A methionine with a leucine beside it, both in a helix, marked the binding site on the target, a CdiI immunity protein domain-containing protein from an unclassified Curtobacterium. The site also included basic residues and a stretch rich in aspartates. All structures and binding effects reported here came from computational prediction, and none was measured in a laboratory.

Target sequence: MSGIEKYRALVERSPSVRNLLAAEFNQDWDLDHPDVESVYASTIDQLEGRERDVYLEEAKLLQQELGEDDSVKGYMRYVGTGLSPMLDLGMTPKQWLDALVARLERG

Starting sequence of the 72-residue minibinder: PNVEELDPNSEEDREKLKQYEIAARRADIIEPLDFQEFIYDRYVKNDPDLKKEFAKLRLRMKELKAEVLAAQ

Predicted starting complex, target first:
């Protein structure tokens, strides 16, 4: 099975994280937001209860299924995000995904 | 394939147009980002002055794009 087929299948199981990456971090996100923290403050930090649990479950699924930098980067490229862990956060793709999970777990 | 030969009233050609648009959107987002990351990783990340200038350039290009679009 090709990597693209795997990413397509994972998107179907991660619609909320896909929306975060493709819509909230669209091509021009940094015209509306000075940094990544600003996007999080207006999106995932506002989530509570079950809505937050859904994002967390999806992020953890992605951690489990992607596992490493190349695969996480491939998923991000497949969904077409304007977020660059390297350029915007100084992180590897896996570090970004781990940090997203940690943020959703603790707020 | 020549996009100008596609008929938007044809359902078959509509699907082909949609696929070209998806590919173009990915090229507009992904290819520029990959290039910026390549340049950053090889030439910029270890030079504090270049890091600041690179970040300013990225932001200014986005601001200019917004100004051009708003003027249309």
């Amino acid at each position: 099975m090709s990597g693209i087929e795997k990413y397509r299948a994972l998107v179907e199981r991660s619609p909320s994280v896909r929306n975060l990456l493709a819509a909230e971090f669209n091509q021009d996100w940094d015209l509306d937001h000075p940094d990544v923290e600003s996007v999080y403050a207006s999106t995932i930090d506002q989530l509570e209860g079950r809505e937050r649990d859904v994002y967390l479950e999806e992020a953890k699924l992605l951690q489990q299924e992607l596992g490493e930098d190349d695969s996480v980067k491939g998923y991000m490229r497949y969904v077409g995000t304007g977020l660059s862990p390297m350029l915007d956060l100084g992180m590897t793709p896996k570090q970004w995904l781990d940090a997203l999970v940690a943020r959703l777990e603790r707020g | 394939p020549n996009v100008e030969e596609l008929d938007p009233n044809s359902e078959e050609d509509r699907e082909k147009l949609k696929q070209y648009e998806i590919a173009a959107r990915r090229a507009d987002i992904i290819e520029p980002l990959d290039f910026q990351e390549f340049i950053y990783d090889r030439y910029v990340k270890n030079d504090p002055d270049l890091k600041k200038e690179f970040a300013k350039l990225r932001l200014r290009m986005k601001e200019l794009k917004a100004e051009v679009l708003a003027a249309q």

In the starting model, binder helix 2 lay against that pair, target Met86 and Leu87, and formed salt bridges with target Lys73 and Arg77. Helix 3 reached target Leu87, Asp88, Asp30 and Asp28, while helix 1 and the following loop touched target Tyr78, Gln27 and Arg77. Each variant was made from, and compared with, the best design so far, called the reference.

Binder Phe54, in helix 3, only grazed target Leu87 and was changed to Asp. With this change, predicted binding suffered. The variant could not be placed on the target with confidence. Since the original contact was so light, the ring may have mattered more for the binder's own packing, a role that a charged aspartate would fill poorly. The starting design remained the reference.

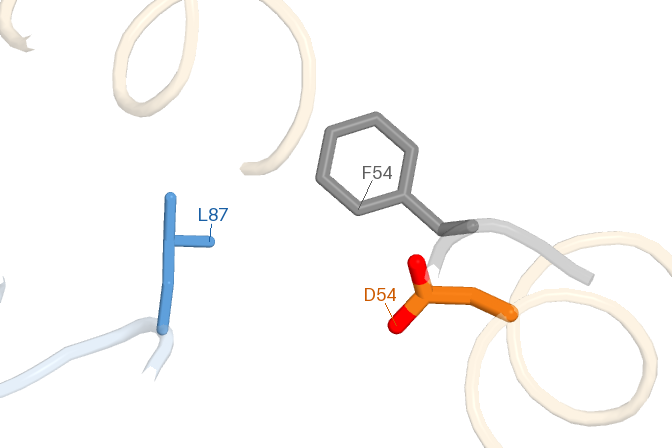
Binder Phe54 to Asp near target Leu87, with the old side chain in gray, the new one in orange and target residues in blue. Only one of the repeated predictions is pictured each time, with dashes for its possible hydrogen bonds; the discussion ignores those that don't recur across predictions.

Two binder changes came together, Arg26 to Ala in helix 1 and Leu33 to Phe in helix 2. Arg26 had rested on target Tyr78, and Leu33 on target Gly82 and Ser84. Introduced into the reference, the pair impaired modelled binding and was dropped. No reliable pose emerged. Loss of the tyrosine contact or crowding of the target loop by the larger ring could have been responsible, but the two were not separated.

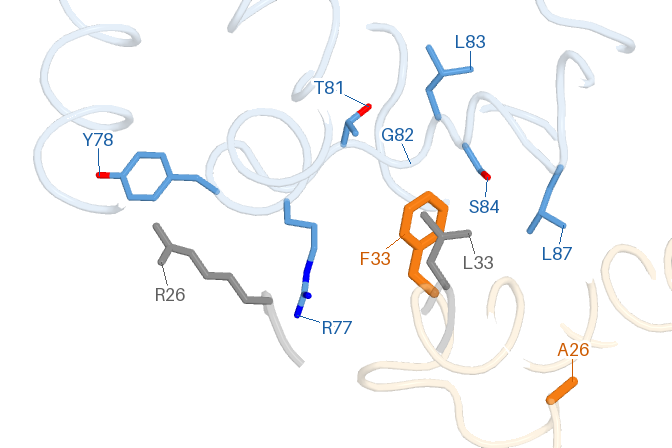
Binder Arg26 to Ala and Leu33 to Phe, with target residues including Tyr78, Gly82 and Ser84.

In binder helix 3, Lys65 to Arg was combined with Leu69 to Arg. Lys65 had formed a salt bridge with target Asp28, whereas Leu69 had no consistent partner. The pair appeared to help predicted binding greatly, and this variant became the reference.

Arg65 bridged target Asp28 and Asp30 and hydrogen-bonded to the backbone of target Gln27, Arg69 paired with target Asp32, and both lay against target Leu31. Binder Lys62 also gained a hydrogen bond to the backbone of target Asp30, and binder Phe54 settled onto target Leu87. Arginine probably suited this acidic stretch because its guanidinium group can engage several oxygens while its stem covers a leucine. Neither change could be credited alone.

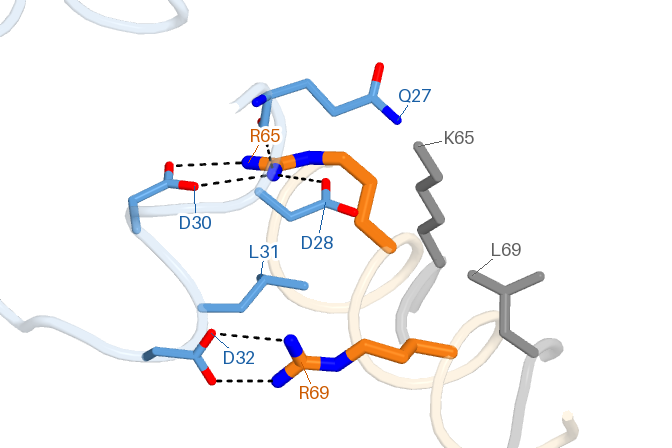
Binder Lys65 to Arg and Leu69 to Arg, with target Gln27, Asp28, Asp30, Leu31 and Asp32.

Binder Lys62, which touched target Leu31 as well as bonding to the Asp30 backbone, was changed to Phe. This change within helix 3 disfavored computed binding and was not kept. The ring lay against target Asp30 and Leu31 but could not donate the hydrogen bond. Nonpolar contact seemed a poor substitute for a charged donor beside so many aspartates.

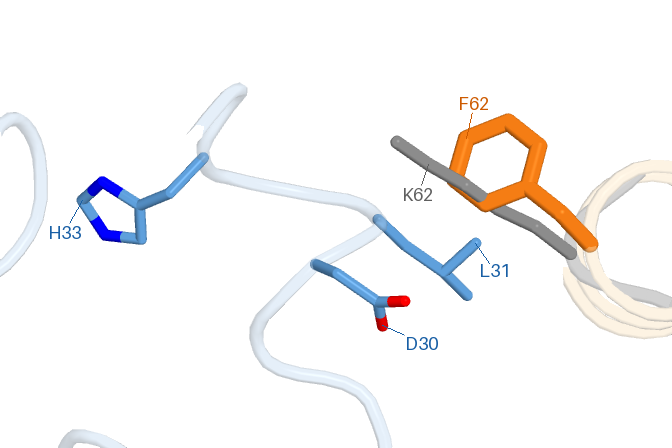
Binder Lys62 to Phe, with target Asp30, Leu31 and His33.

Glu37 to Gln altered a helix 2 residue that formed a salt bridge with target Lys73, hydrogen-bonded to target Ser84 and lay against target Met86 and Leu87. The variant's predicted engagement with the target faded sharply, and the reference stood. Gln37 retained only the hydrogen bond, and binder Asp41 lost its contact with target Met86. Because glutamine is nearly the same size as glutamate, the carboxylate itself probably helped seat this part of the helix.

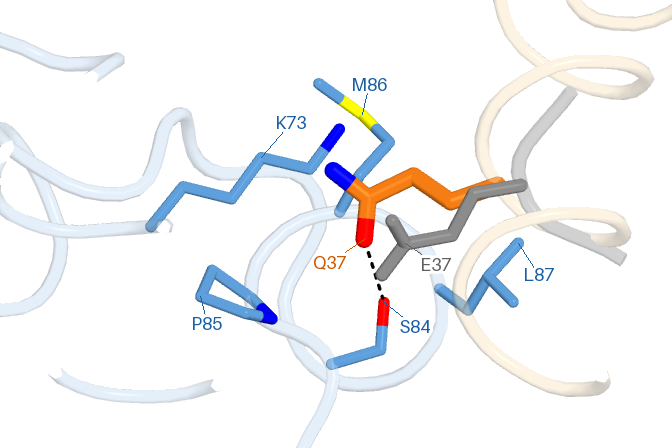
Binder Glu37 to Gln, with target Lys73, Ser84, Met86 and Leu87.

Binder Asp34, the helix 2 salt-bridge partner of target Arg77, was changed to Ser. Predicted binding was essentially unaffected, and the change was not adopted. Ser34 hydrogen-bonded to the same arginine, the pose shifted, and binder Glu37 lost its salt bridge to target Lys73 while gaining contact with target Ser84. Neither salt bridge therefore appeared indispensable.

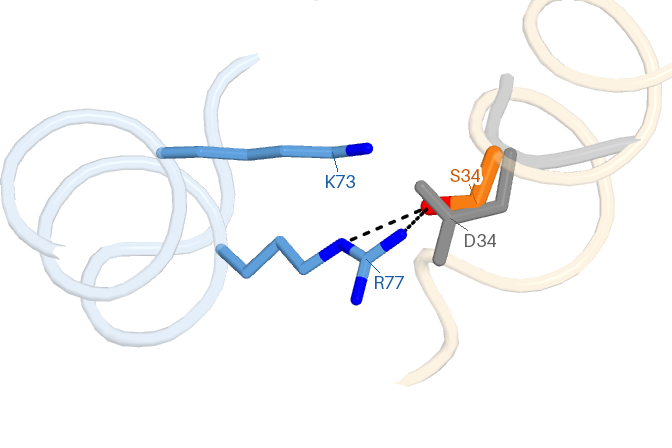
Binder Asp34 to Ser, with target Lys73 and Arg77.

Lys62 to Gly removed the binder side chain that reached target Leu31 and the Asp30 backbone. Placed in the reference, the change severely impaired modelled binding and was discarded. Gly62 scarcely reached target Leu31, binder Arg65 and Arg69 both came off that leucine, and binder Phe54 left target Leu87. A new salt bridge from Arg69 to target Asp28 evidently did not compensate. Glycine may have loosened helix 3 in addition to deleting a contact.

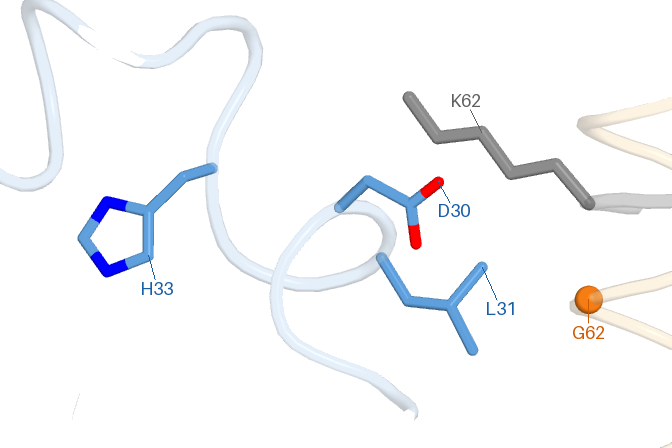
Binder Lys62 to Gly, with target Asp30, Leu31 and His33.

In binder helix 1, Arg25, which hydrogen-bonded to the backbone of target Val79, was changed to Tyr. The change seemed neutral for predicted binding, and Arg25 was retained. The tyrosine found no lasting partner, while binder Leu33 and Asp34 gained contact with target Ser84 and Arg77, respectively. The lost hydrogen bond probably contributed little.

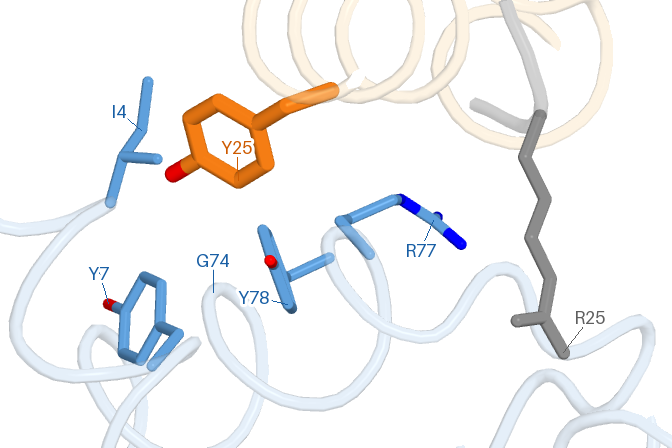
Binder Arg25 to Tyr, with the old binder laid onto the new pose and target residues including Gly74, Arg77 and Tyr78.

Leu64 to Arg changed a helix 3 residue that made no regular contact with the target. This change favored predicted binding and was carried into the reference. Arg64 had no stable partner either. Elsewhere, binder Leu33 and Glu37 gained packing against target Ser84, as did binder Asp34 against target Arg77, while binder Phe54 left target Leu87. The contacts did not clearly explain the gain, although added positive charge may have complemented the target's acidic stretch from a distance.

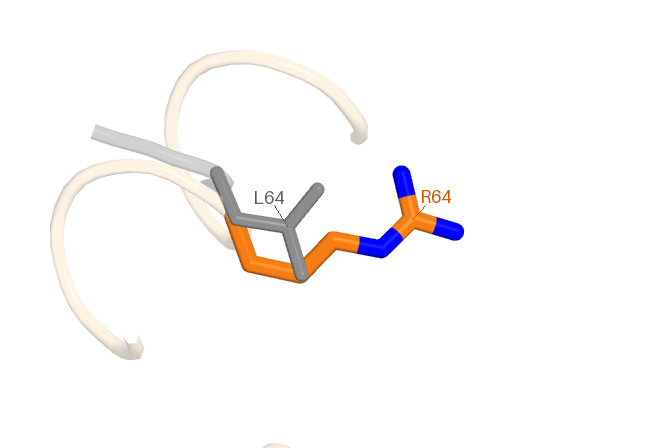
Binder Leu64 to Arg, with no target residue close enough to be drawn.

Binder Tyr40, which lay across target Met86 and Leu87 from helix 2, was changed to Leu. The variant's computed engagement fell steeply, so the tyrosine stayed. No dependable pose was obtained. Leucine is also hydrophobic, which suggested that this patch required the reach or broad face of the aromatic ring.

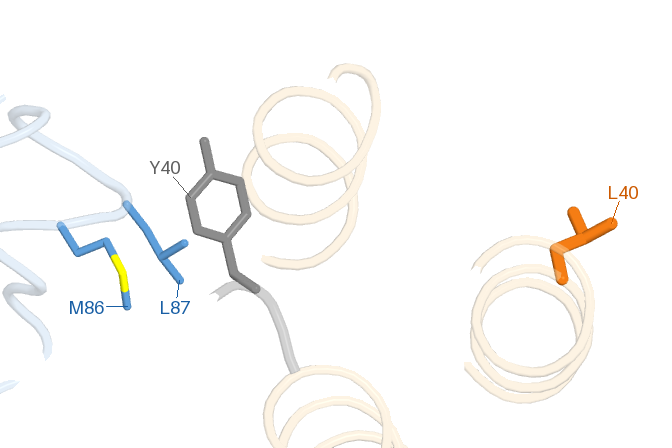
Binder Tyr40 to Leu, with the variant laid onto the earlier design's pose beside target Met86 and Leu87.

Gln36 to Tyr and Glu37 to Met changed neighbors in binder helix 2. Gln36 had only brushed target Leu87, while Glu37 hydrogen-bonded to target Ser84 and lay against Ser84, Met86 and Leu87. For this pair, predicted binding suffered heavily, and neither change was kept. The binder's placement became uncertain. Methionine could not have reproduced the carboxylate's hydrogen bonding, but the bulky tyrosine may also have contributed.

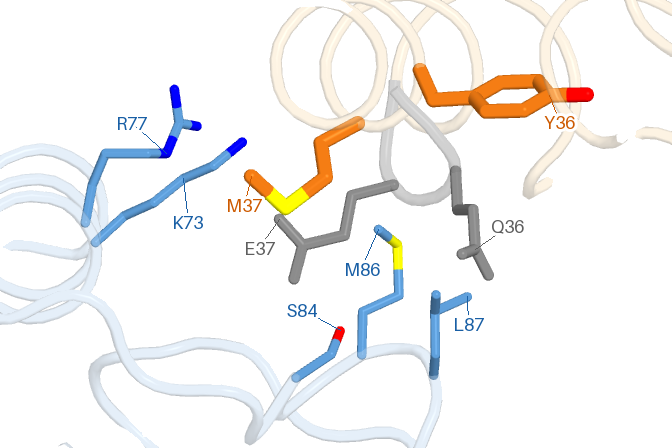
Binder Gln36 to Tyr and Glu37 to Met, with the variant laid onto the earlier design's pose near target Ser84, Met86 and Leu87.

Binder Leu59, in helix 3 and without a persistent target contact, was changed to Ala. In the reference background, the change did not appreciably alter modelled binding and was set aside. Ala59 likewise had no partner, and although binder Glu37 lost contact with target Met86, the larger side chain at position 59 seemed unnecessary for the interface.

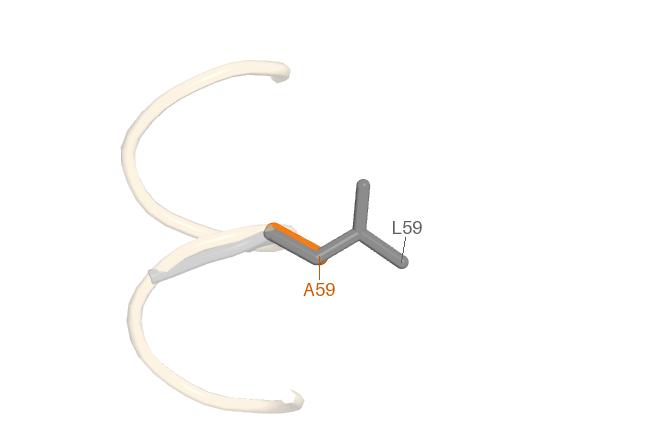
Binder Leu59 to Ala, with no target residue near enough to be shown.

Arg69 to Ile replaced the helix 3 residue that paired with target Asp32 and covered target Leu31. The change appeared to hurt predicted binding badly, and the arginine was retained. Ile69 touched target Asp28 instead, with both earlier contacts gone, and binder Glu37 came off target Met86. A branched hydrocarbon offered nothing to the aspartates, so this position probably needed a long, positively charged side chain.

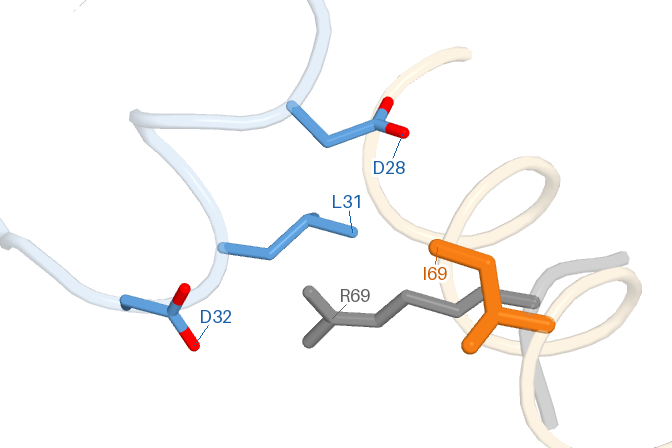
Binder Arg69 to Ile, with target Asp28, Leu31 and Asp32.

Binder Asp34, which both leaned on target Arg77 and formed a salt bridge with it, was changed to Glu. This change within helix 2 had a neutral influence on computed binding and was not carried forward. Glu34 made the same contacts, presumably because the flexible arginine accommodated an extra methylene group.

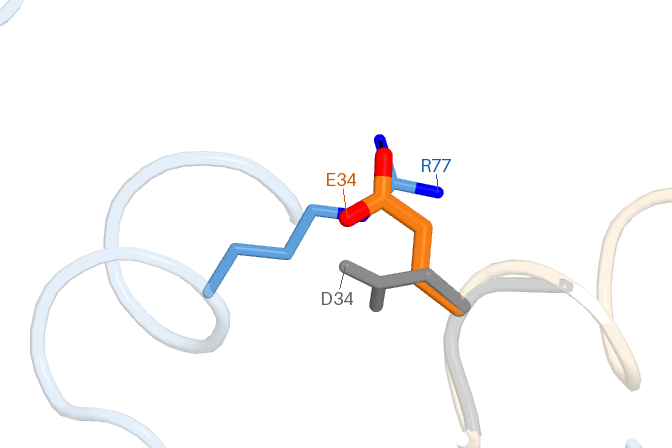
Binder Asp34 to Glu, with target Arg77.

Asp34 to Glu was then combined with Asp41 to Glu, also in binder helix 2. The original aspartates contacted target Arg77 and Met86, respectively. The variant's expected engagement remained steady, as did the reference. Each glutamate preserved its predecessor's contacts, suggesting that both positions had room for a longer acidic side chain.

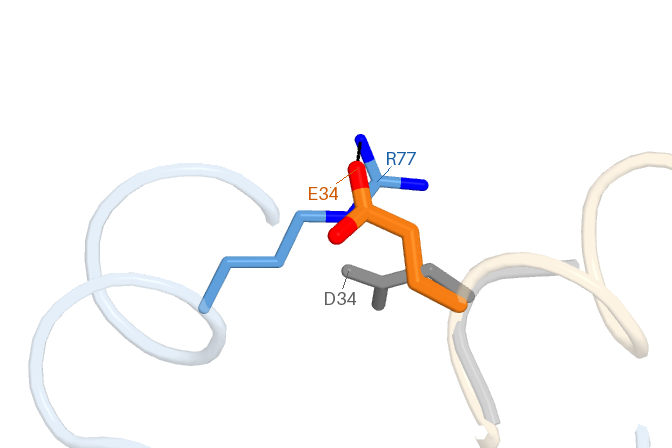
Binder Asp34 to Glu in the paired variant, with target Arg77.

Glu37 to Lys reversed the charge of the binder residue that hydrogen-bonded to target Ser84 and touched target Met86 and Leu87. With this reversal, predicted binding suffered severely, and the change was rejected. The model gave no trustworthy pose. Lysine's ammonium group cannot accept a hydrogen bond, and it may also have been repelled by target Lys73 and Arg77.

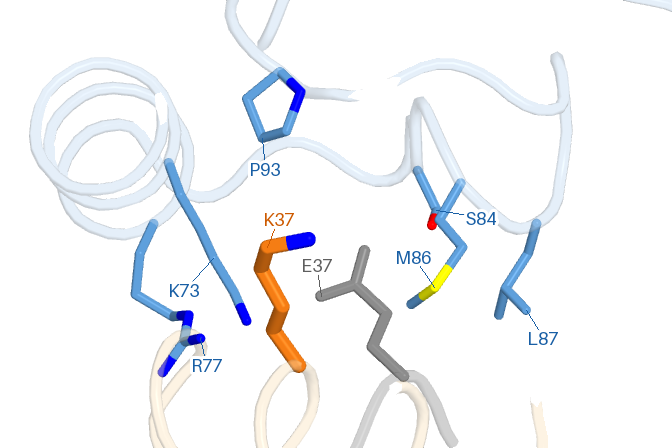
Binder Glu37 to Lys, with the variant laid onto the earlier design's pose near target Lys73, Arg77, Ser84 and Met86.

Glu37 to Phe put an aromatic ring in place of the same binder carboxylate, against target Ser84, Met86 and Leu87. Swapped into the reference, it greatly impaired modelled binding and was not kept. The complex was again poorly defined. Despite its nonpolar neighbors, the position seemed to call for a charged hydrogen-bond acceptor, and the ring may have been too bulky as well.

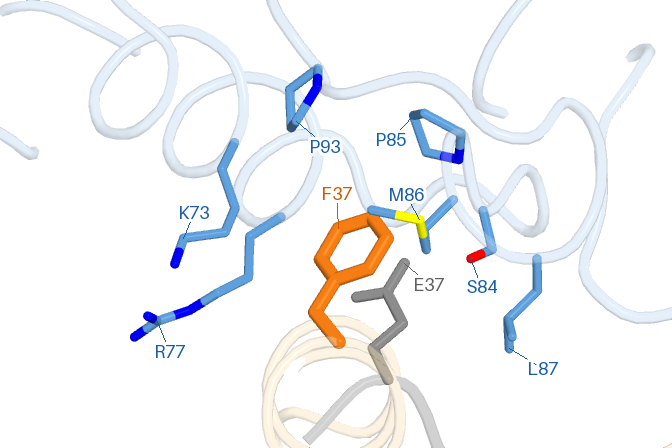
Binder Glu37 to Phe, with target residues including Lys73, Ser84, Met86 and Leu87.

Leu17 to Met, in binder helix 1, accompanied Asp34 to Ala in helix 2. Leu17 had no regular target partner, and Asp34 was paired with target Arg77. Together the changes seemed neutral for predicted binding, and the reference was unchanged. Met17 made no lasting contact, and Ala34 only skimmed the arginine. Unless the two changes offset each other, this again suggested that the salt bridge added little.

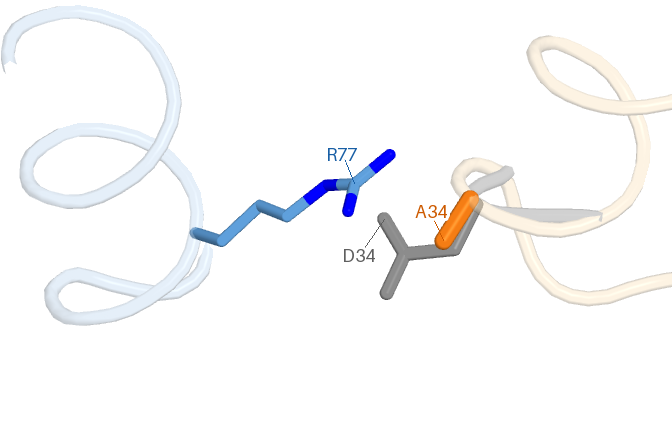
Binder Asp34 to Ala, with target Arg77.

Binder Glu21, a helix 1 residue with no consistent target contact, was changed to Leu. The change favored predicted binding, and the variant became the reference. Leu21 also lacked a target partner, but binder Phe54 regained its contact with target Leu87. Direct contacts did not account for the result; leucine may have stabilized helix 1 or its packing within the binder.

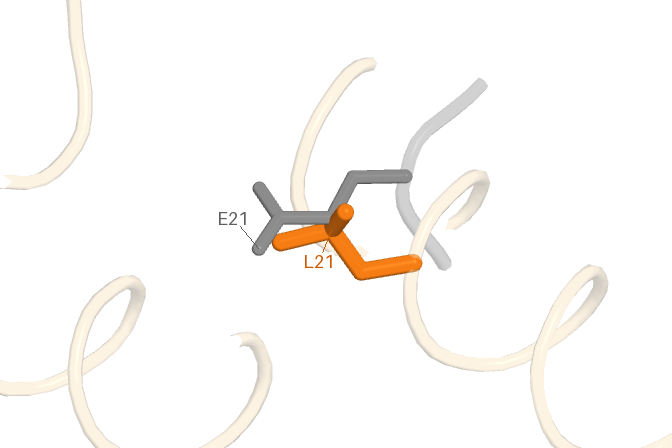
Binder Glu21 to Leu, with no target residue within drawing distance.

The best design overall carried Glu21 to Leu, Leu64 to Arg, Lys65 to Arg and Leu69 to Arg. It ranked far above the start in predicted binding, and its interface was modelled with confidence.

Final sequence: PNVEELDPNSEEDREKLKQYLIAARRADIIEPLDFQEFIYDRYVKNDPDLKKEFAKLRLRMKERRAEVRAAQ

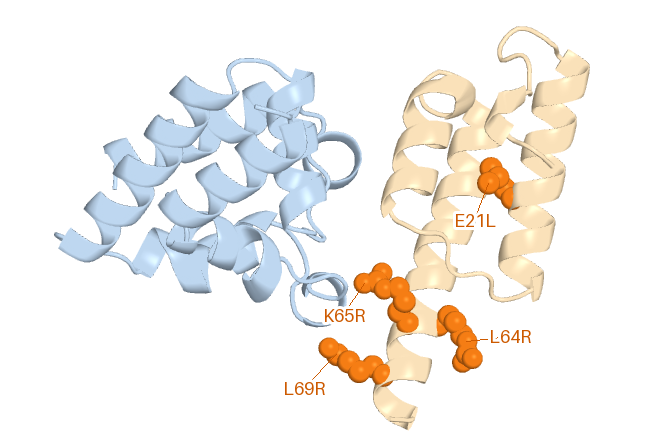
The whole final complex, with the target in pale blue, the binder in pale orange and side chains that differ from the start as orange spheres.

The predictions favored a binder that engaged two regions of the target. At target Ser84, Met86 and Leu87, they favored a glutamate at binder position 37 and a tyrosine at position 40. Binder Leu33, Asp41, Phe54 and Arg58 completed this region, with Arg58 also bridging to target Asp88, although that position was never varied. Along target Gln27 to Asp32, they favored long, basic side chains on successive turns of helix 3: binder Lys62, Arg65 and Arg69 bonded to the aspartates or the backbone while together covering target Leu31. Outside the direct interface, binder Leu21 and Arg64 were preferred for reasons that remained uncertain.

Binder position 34 tolerated Asp, Glu, Ser or, in a paired variant, Ala, and the changes tried at positions 25, 41 and 59 made little computed difference. The changes to avoid, according to the predictions, were replacing Glu37 even with its amide, shortening Tyr40 to leucine, putting an aspartate at position 54, placing glycine or phenylalanine at position 62, and exchanging Arg69 for a nonpolar residue beside the target's aspartates.